Mutating a nanobody against a GIY-YIG domain protein

The target was a GIY-YIG domain-containing protein from Candidatus Magasanikbacteria, possibly a single domain of a longer chain. The site combined a helix, a beta strand and nearby loops. No experimental measurements were involved: all structures and binding effects here were computational predictions.

Target sequence: MSEKNILYILQSLSHKDKFYVGITNRENERIDEHNRGQTISTKKYRPWKVIYTEEFENKSESMKREKYLKSINGYKERLEIIEKNKTK

Starting nanobody: QVQLVESGGGLVQAGGSLRLSCAASGSSVTILIMGWYRQAPGKQRELVAVISSSGITYYADSVEGRSTISSDNAKNTVYLQLSSLKPEDTAVYYCNAYVSLRRRGGIFADYWGQGTQVTVSS

Backbone model:
């Protein structure tokens, strides 16, 4: 089966108050890329684990969701998702 | 389903050393991160050390400089060497494995061992 379009949220294991929202069609590989330090914005707070995912039928929908959750209009929902799923 | 088997706990004098081992077994999982957490009586479980499948390590401040985490990926086994042990290191130590349950991702799980007691006496 082909990979689906995934929105994911990461939580840092080294800094439990740091989170990252991203999208991918290669979730396991993408998470490993973060932990290898291939993404500047996540490198400092390695290692990371995925605390939340959403699947989408196409990339356009996952991109819209990512933009929303990263925006001022979506920040409350992002925080609610994080609170529900984070490691405390 | 993943099973984690811990070993190496016990009673040790302050200043001593211990080596904890944790072997993971189970079907069809990709292990992304393994490591150790600990819980002292009346306290929350806290991270001690973790290692990713690519070898990136993190240590809690309380054990940095006196601990080494390593892995044998061929055996799905992680080791934690603790040295210069202090009474405040007394806790139940739990092995943790963070895994992907599907090749394509989207489903992740934490698996925990039953814990091994480490007691450090003065």
């Amino acid at each position: 089966m082909s990979e689906k379009n995934i929105l994911y949220i990461l939580q840092s294991l080294s800094h439990k108050d740091k989170f990252y929202v991203g999208i991918t069609n290669r979730e396991n590989e993408r998470i490993d890329e973060h932990n290898r330090g291939q993404t500047i914005s996540t490198k400092k707070y390695r290692p990371w684990k995925v605390i939340y995912t959403e699947e989408f039928e196409n990339k356009s929908e996952s991109m819209k969701r990512e933009k929303y959750l990263k925006s001022i209009n979506g920040y409350k929902e992002r925080l609610e998702i994080i609170e529900k799923n984070k490691t405390k | 389903q993943v099973q984690l088997v811990e070993s190496g706990g016990g009673l040790v004098q302050a200043g001593g050393s211990l080596r904890l081992s944790c072997a993971a077994s189970g079907s069809s999982v990709t292990i992304l991160i393994m490591g150790w957490y600990r819980q002292a009586p009346g306290k929350q479980r806290e991270l001690v050390a973790v290692i990713s499948s690519s070898g990136i390590t993190y240590y809690a401040d309380s054990v940095e400089g006196r601990s080494t985490i390593s892995s044998d990926n061929a055996k799905n086994t992680v080791y934690l060497q603790l040295s210069s042990l202090k009474p405040e290191d007394t806790a139940v130590y739990y092995c943790n494995a963070y895994v992907s349950l599907r090749r394509r991702g989207g489903i992740f799980a934490d698996y925990w061992g039953q814990g091994t007691q480490v007691t450090v006496s003065s």

Residues were numbered sequentially along each chain, without an antibody numbering scheme. The target's helix presented Glu27, Asn28, Asp32, Asn35 and Arg36, its strand ran from Trp48 to Thr53, and its loops supplied Leu13, Arg46, Pro47 and Thr87. At the start, the nanobody's CDR2 lay near Arg36, Arg46 and Pro47, while CDR3 spanned the strand and the helix. A script chose the mutations, and each variant was built on and compared with the best design so far, called the template.

The first variant, Phe108 to Ala in CDR3, was predicted to diminish binding. The ring had rested against the target's Glu27, Ile31 and Val50, and without it the model could not place the nanobody reliably. A methyl group was probably too small to cover that partly hydrophobic patch.

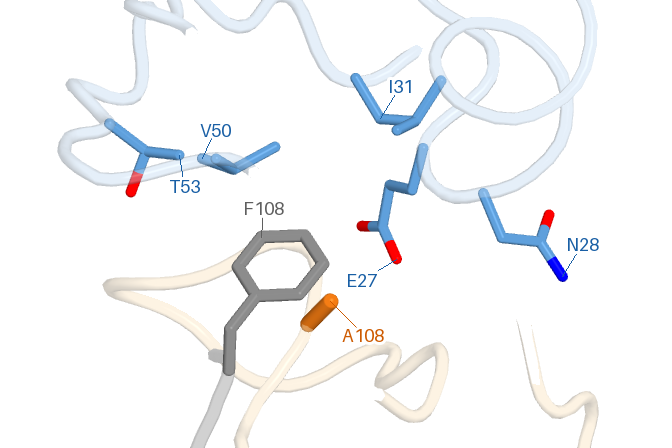
Phe108 to Ala near the target's Glu27, Ile31 and Val50, with the old side chain in gray, the new one in orange and target residues in blue. Throughout, dashed lines are the polar contacts of just the one model drawn; the discussion ignores those that don't recur across predictions.

With Ile33 to Met in CDR1 and Ile56 to Val in CDR2, predicted binding was stronger. Ile33 had leaned on the target's Leu13, whereas methionine only grazed Leu13, Pro47 and Trp48. Position 56 moved from the target's Arg46 to Arg36. The nanobody's Ser54 traded its Arg36 contact for a hydrogen bond to Asp32, and its Arg102 lost a backbone hydrogen bond to Asn28. Neither mutation could be credited alone, and both entered the template.

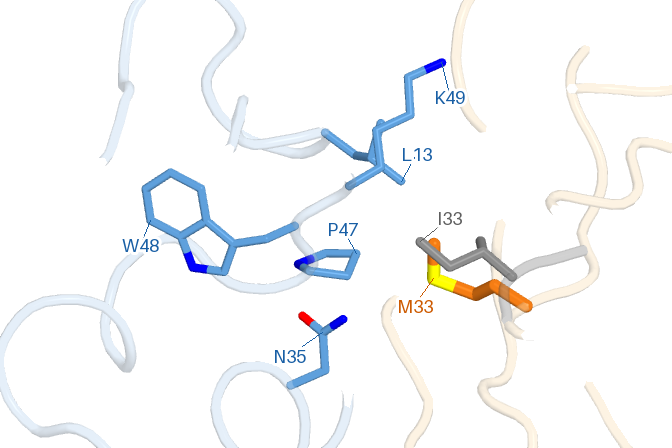
Ile33 to Met beside the target's Leu13, Pro47 and Trp48.

Tyr58 to Phe, in CDR2, was predicted to boost binding. Tyrosine had touched the target's Ser14 and Pro47, while phenylalanine kept Pro47 and reached Asn35 and Arg46 instead of Ser14. Losing the hydroxyl may have let the ring settle against the proline and the arginine's aliphatic stem. Phe58 was carried forward.

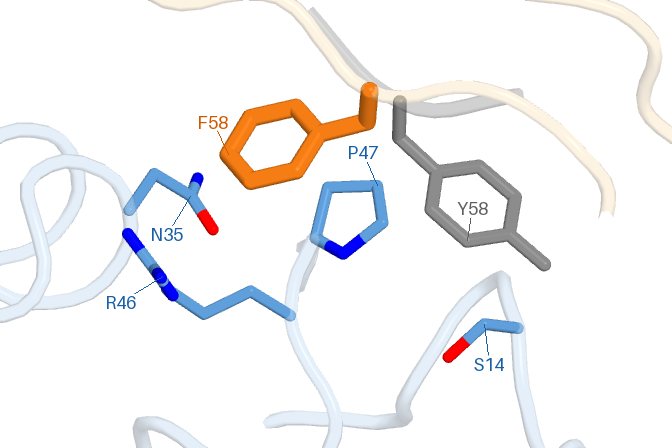
Tyr58 to Phe among the target's Ser14, Asn35, Arg46 and Pro47.

Pairing Arg103 to Val with Asp110 to Trp, both in CDR3, made the nanobody less likely to bind, by the model. Position 103 had no lasting contact either way. Asp110 had formed a salt bridge with the target's Lys49, whereas tryptophan lay against Leu13 and Lys49 and hydrogen-bonded to Thr87. The pose also shifted, and the new contacts perhaps could not repay the lost charge pair.

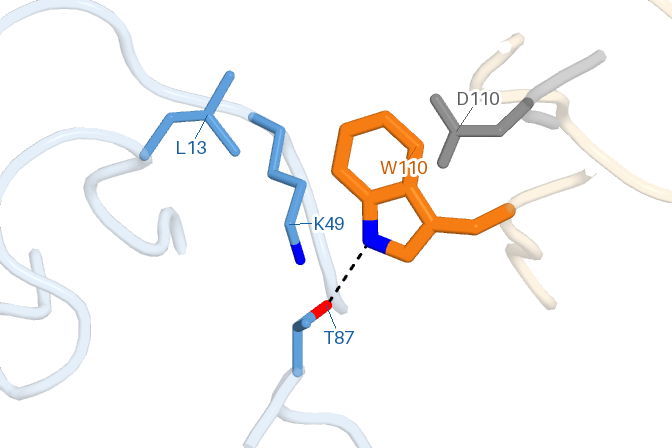
Asp110 to Trp with the target's Leu13, Lys49 and Thr87.

Phe58 to Met together with Phe108 to Val was predicted to be very harmful. One ring had met the target's Asn35, Arg46 and Pro47, the other Glu27, Ile31 and Val50, and with both gone no dependable pose emerged. Greasy side chains alone apparently could not replace two flat rings, though the blame could not be divided.

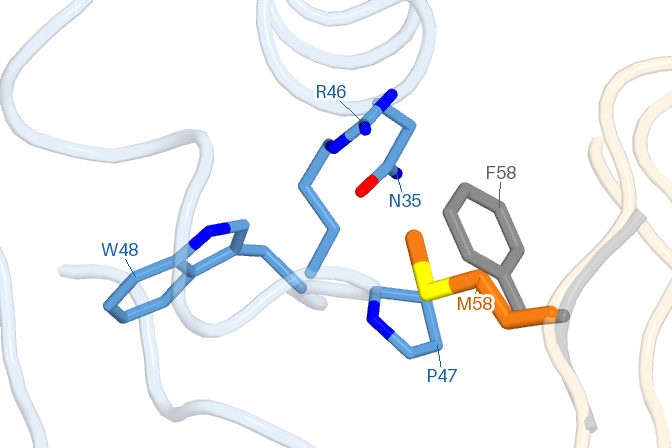
Phe58 to Met, laid onto the earlier design's pose, near the target's Asn35, Arg46 and Pro47.

Predicted binding was weaker with Ser54 to Asn in CDR2 plus Phe108 to Leu. Asparagine preserved the hydrogen bond to the target's Asp32. In a shifted pose, leucine touched the target's Val50 and Ile51 but gave up Glu27 and Ile31. The missing ring was a plausible cause, but the asparagine may have contributed.

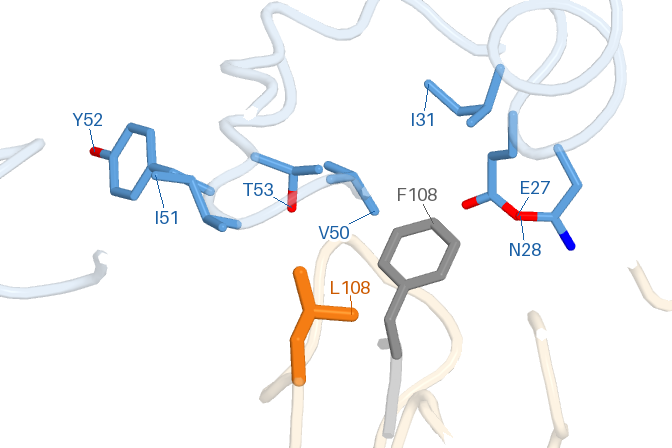
Phe108 to Leu near the target's Glu27, Ile31, Val50 and Ile51.

Ser54 to Gly on its own was predicted to be helpful. Glycine lost serine's hydrogen bond and only brushed the target's Asp32, but the pose moved so that the nanobody's Ser52 bonded to Asp32 and its Val56 rested against it. Framework Leu47 gained the target's Pro47, while the nanobody's Leu32 and Ser100 let go of Asn28 and its Phe58 left Asn35. Removing the side chain may have given CDR2 room to reseat on the helix. Gly54 joined the template.

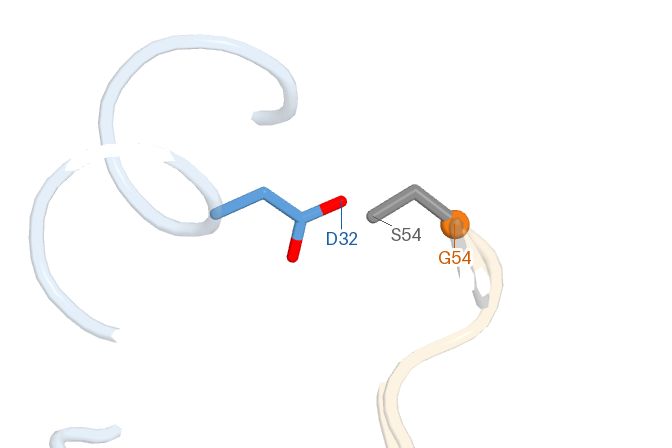
Ser54 to Gly beside the target's Asp32, with the old binder laid onto the new pose.

Gly106 to Leu, in CDR3, was predicted to diminish binding sharply. Leucine pressed against the target's Thr53, which glycine had only skimmed, and the nanobody's Asp110 gained a hydrogen bond to Thr87. These contacts did not explain the drop. The loop may have needed a small or flexible residue here.

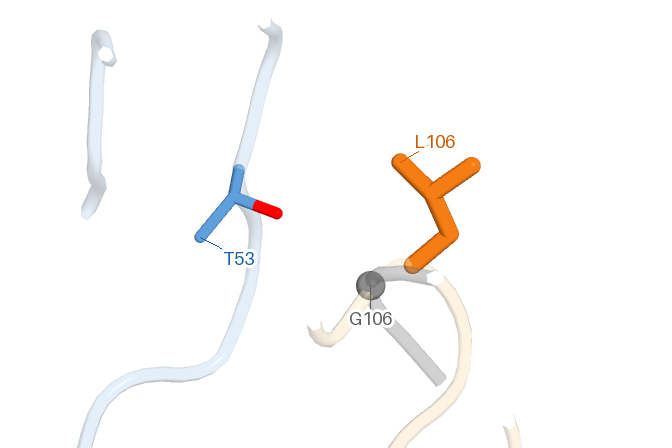
Gly106 to Leu next to the target's Thr53.

Gly54 to His left the nanobody much less likely to bind, by the model. Histidine both leaned on the target's Asp32 and hydrogen-bonded to it, where glycine had hardly made contact. Serine and asparagine had also offered that bond, so room or backbone freedom seemed to matter more at this position.

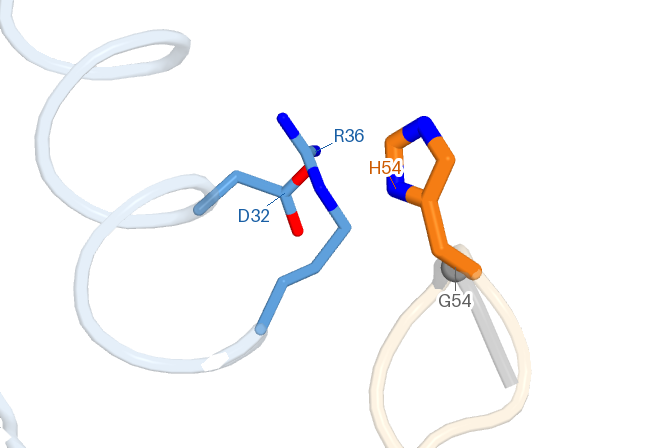
Gly54 to His near the target's Asp32 and Arg36, with the old binder laid onto the new pose.

Leu32 to Arg in CDR1, combined with Tyr98 to His in CDR3, was predicted to boost binding. Leucine had sat at the fringe of the target's Asn28 and Val50, whereas arginine formed a salt bridge with Glu27 and a hydrogen bond to Asn28. Histidine kept tyrosine's Lys49 contact and its hydrogen bond to the backbone of the target's Val50, but no longer nestled against that valine. The nanobody's Asp110 also bonded to Thr87. Both mutations passed into the template, their separate effects unresolved by this variant.

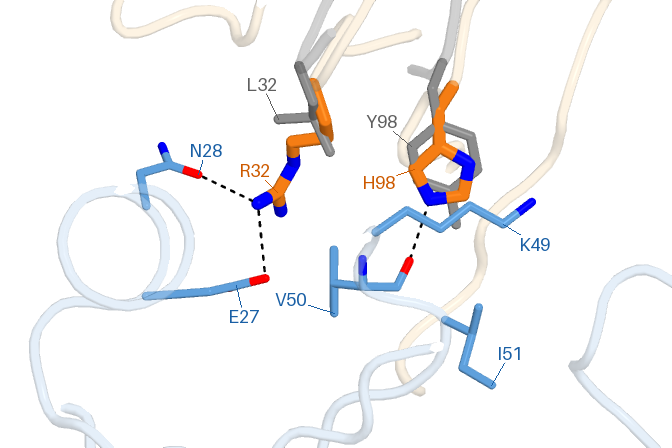
Leu32 to Arg and Tyr98 to His with the target's Glu27, Asn28, Lys49 and Val50.

For Met33 to Trp with Arg103 to Tyr, predicted binding was far weaker. Position 103 again found no stable partner. Methionine had been in light contact with the target's Leu13, Asn35 and Trp48, while tryptophan lay against Leu13, Asn35, Pro47 and Lys49 and bonded to the Trp48 backbone. However, the nanobody's Leu47 and Val50 both lost the target's Pro47, suggesting that the bulky indole pushed its neighbors away.

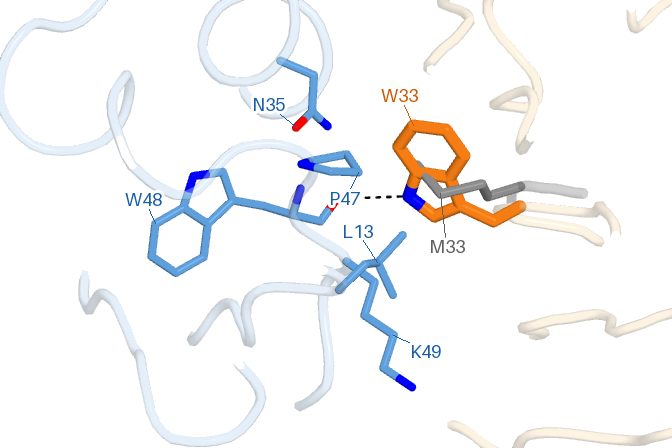
Met33 to Trp among the target's Leu13, Asn35, Pro47, Trp48 and Lys49.

Arg103 to Leu with Phe108 to Tyr was predicted to be harmless, though no improvement, and the template stood. Position 103 stayed disengaged. By now Phe108 lay along the target's strand from Val50 to Thr53, and tyrosine kept that footprint while adding hydrogen bonds to Glu27 and Thr53. The nanobody's Arg32 lost its salt bridge to Glu27, so one polar interaction may simply have replaced another.

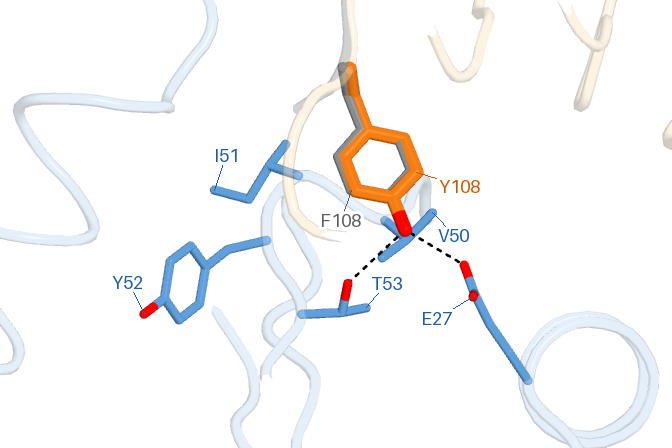
Phe108 to Tyr with the target's Glu27 and the strand from Val50 to Thr53.

Reverting Arg32 to Leu left predicted binding about the same. The bonds to the target's Glu27 and Asn28 gave way to glancing contact with Asn28 and Val50, seemingly at little cost, perhaps because water competes for exposed polar groups. This pointed to His98 as the likelier source of the earlier gain. The template kept Arg32.

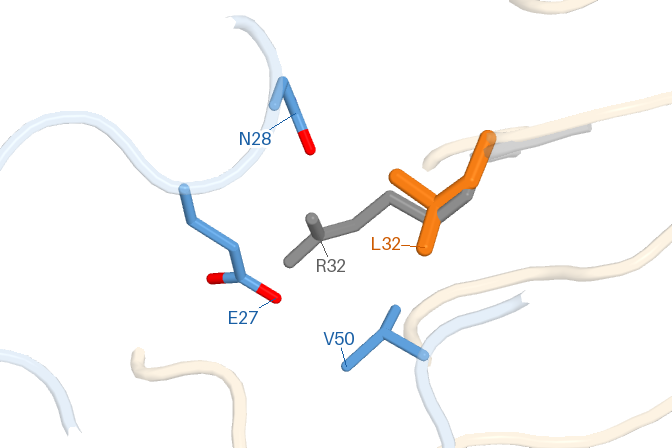
Arg32 to Leu near the target's Glu27, Asn28 and Val50.

Phe108 to Asn plus Asp110 to His was predicted to be very harmful. Of the ring's stretch along the target's strand, asparagine retained only Ile51. Histidine sat loosely by Lys49 and Thr87, without aspartate's salt bridge or hydrogen bond. A new backbone hydrogen bond from the nanobody's Gly105 to the target's Thr53 apparently could not offset losing both ring and charge.

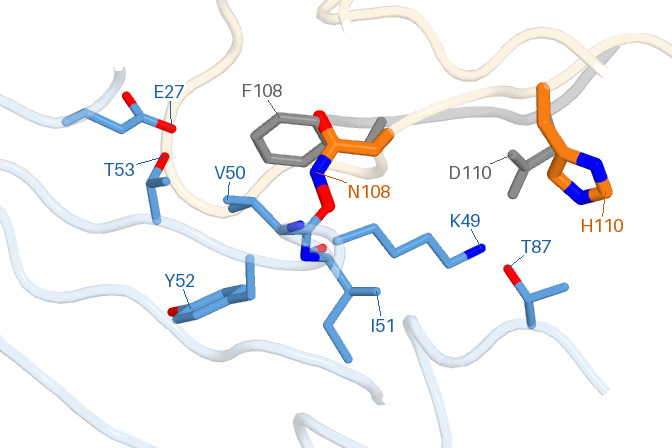
Phe108 to Asn and Asp110 to His with the target's Lys49, Ile51 and Thr87.

Gly105 to Pro with Gly106 to Ser, both in CDR3, was predicted to be roughly neutral and was not adopted. Both positions still grazed the target's Thr53, though 106 lost faint contact with Ile51 and Tyr52. Since serine was tolerated in this pair, leucine's earlier trouble probably reflected its bulk more than a strict need for glycine.

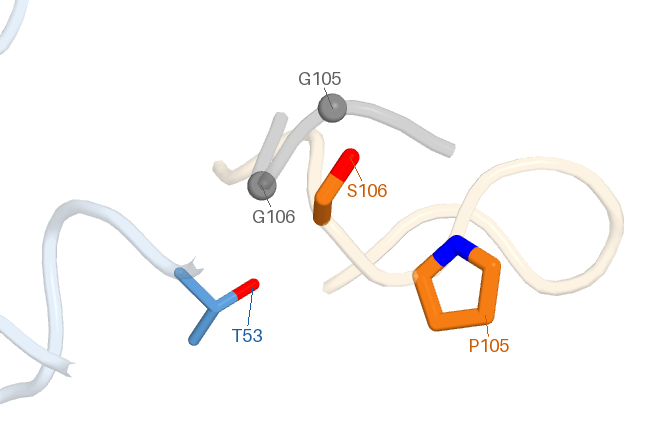
Gly105 to Pro and Gly106 to Ser beside the target's Thr53.

Ser52 to Arg and Phe58 to Tyr, both in CDR2, gave weaker predicted binding. Arginine replaced serine's hydrogen bond to the target's Asp32 with a salt bridge, and also touched Ile31 and bonded to Asn28. Tyrosine kept the ring's contacts with Arg46 and Pro47. The nanobody's Met33 gained Leu13 and Lys49, while its Val56 lost Asn35. The contacts gave no clear reason, although tyrosine had already trailed phenylalanine at 58.

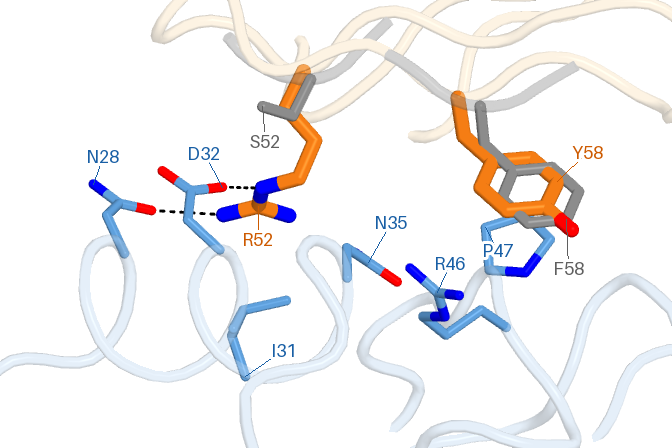
Ser52 to Arg and Phe58 to Tyr with the target's Asn28, Asp32, Arg46 and Pro47.

Val56 to Ile with Phe108 to Ala was predicted to diminish binding greatly. Isoleucine kept valine's contacts with the target's Asn35 and Arg36 but lost Asp32, and alanine reached only Ile51 of the strand that the ring had covered. Alanine had been harmful alone in the first variant, so it probably bore at least part of the blame.

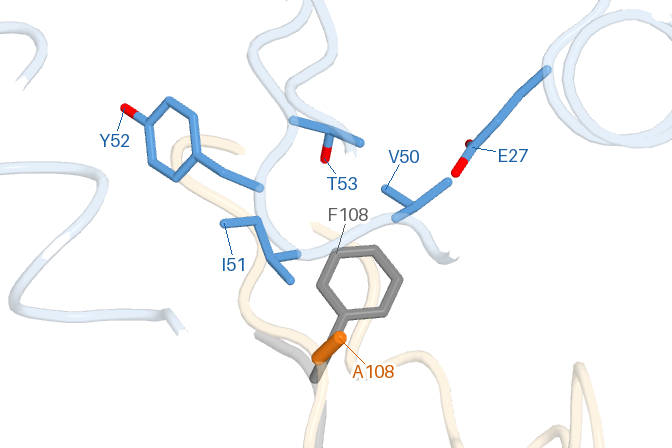
Phe108 to Ala along the target's strand from Val50 to Thr53.

The best design overall was the template carrying Leu32 to Arg, Ile33 to Met, Ser54 to Gly, Ile56 to Val, Tyr58 to Phe and Tyr98 to His. Its predicted binding was far stronger than the starting nanobody's, and its interface was modelled with confidence.

Final nanobody: QVQLVESGGGLVQAGGSLRLSCAASGSSVTIRMMGWYRQAPGKQRELVAVISSGGVTFYADSVEGRSTISSDNAKNTVYLQLSSLKPEDTAVYYCNAHVSLRRRGGIFADYWGQGTQVTVSS

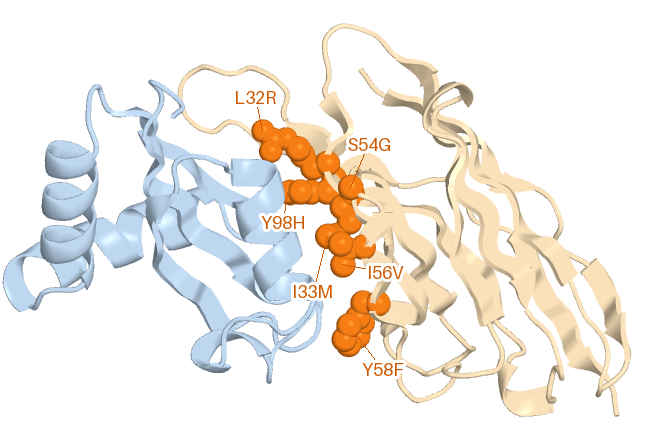
The whole final complex, with the target in pale blue, the nanobody in pale orange and side chains that differ from the start as orange spheres.

Along the target's strand, the predictions favored an aromatic ring at nanobody position 108, either Phe or Tyr, covering Val50 to Thr53. They also favored designs with His98 bonding to the strand's backbone and Asp110 pairing with the target's Lys49. Around the target's Arg46 and Pro47, they preferred Phe58, flanked by the nanobody's Leu47 and Val50. Against the helix they favored compact residues, with Gly54 leaving room, Ser52 bonding to the target's Asp32 and Val56 lying over Asp32, Asn35 and Arg36. Nanobody position 32 accepted Arg or Leu.

The changes to avoid, by these predictions, were removing the ring at 108 and adding bulk at 54 or 106. Replacing Asp110 and enlarging 33 or 52 also looked risky, though these were tried only alongside other mutations. Extra contacts often came with weaker predicted binding, so this target appeared to want well-seated rings and a matched charge, with small residues where its surface came close.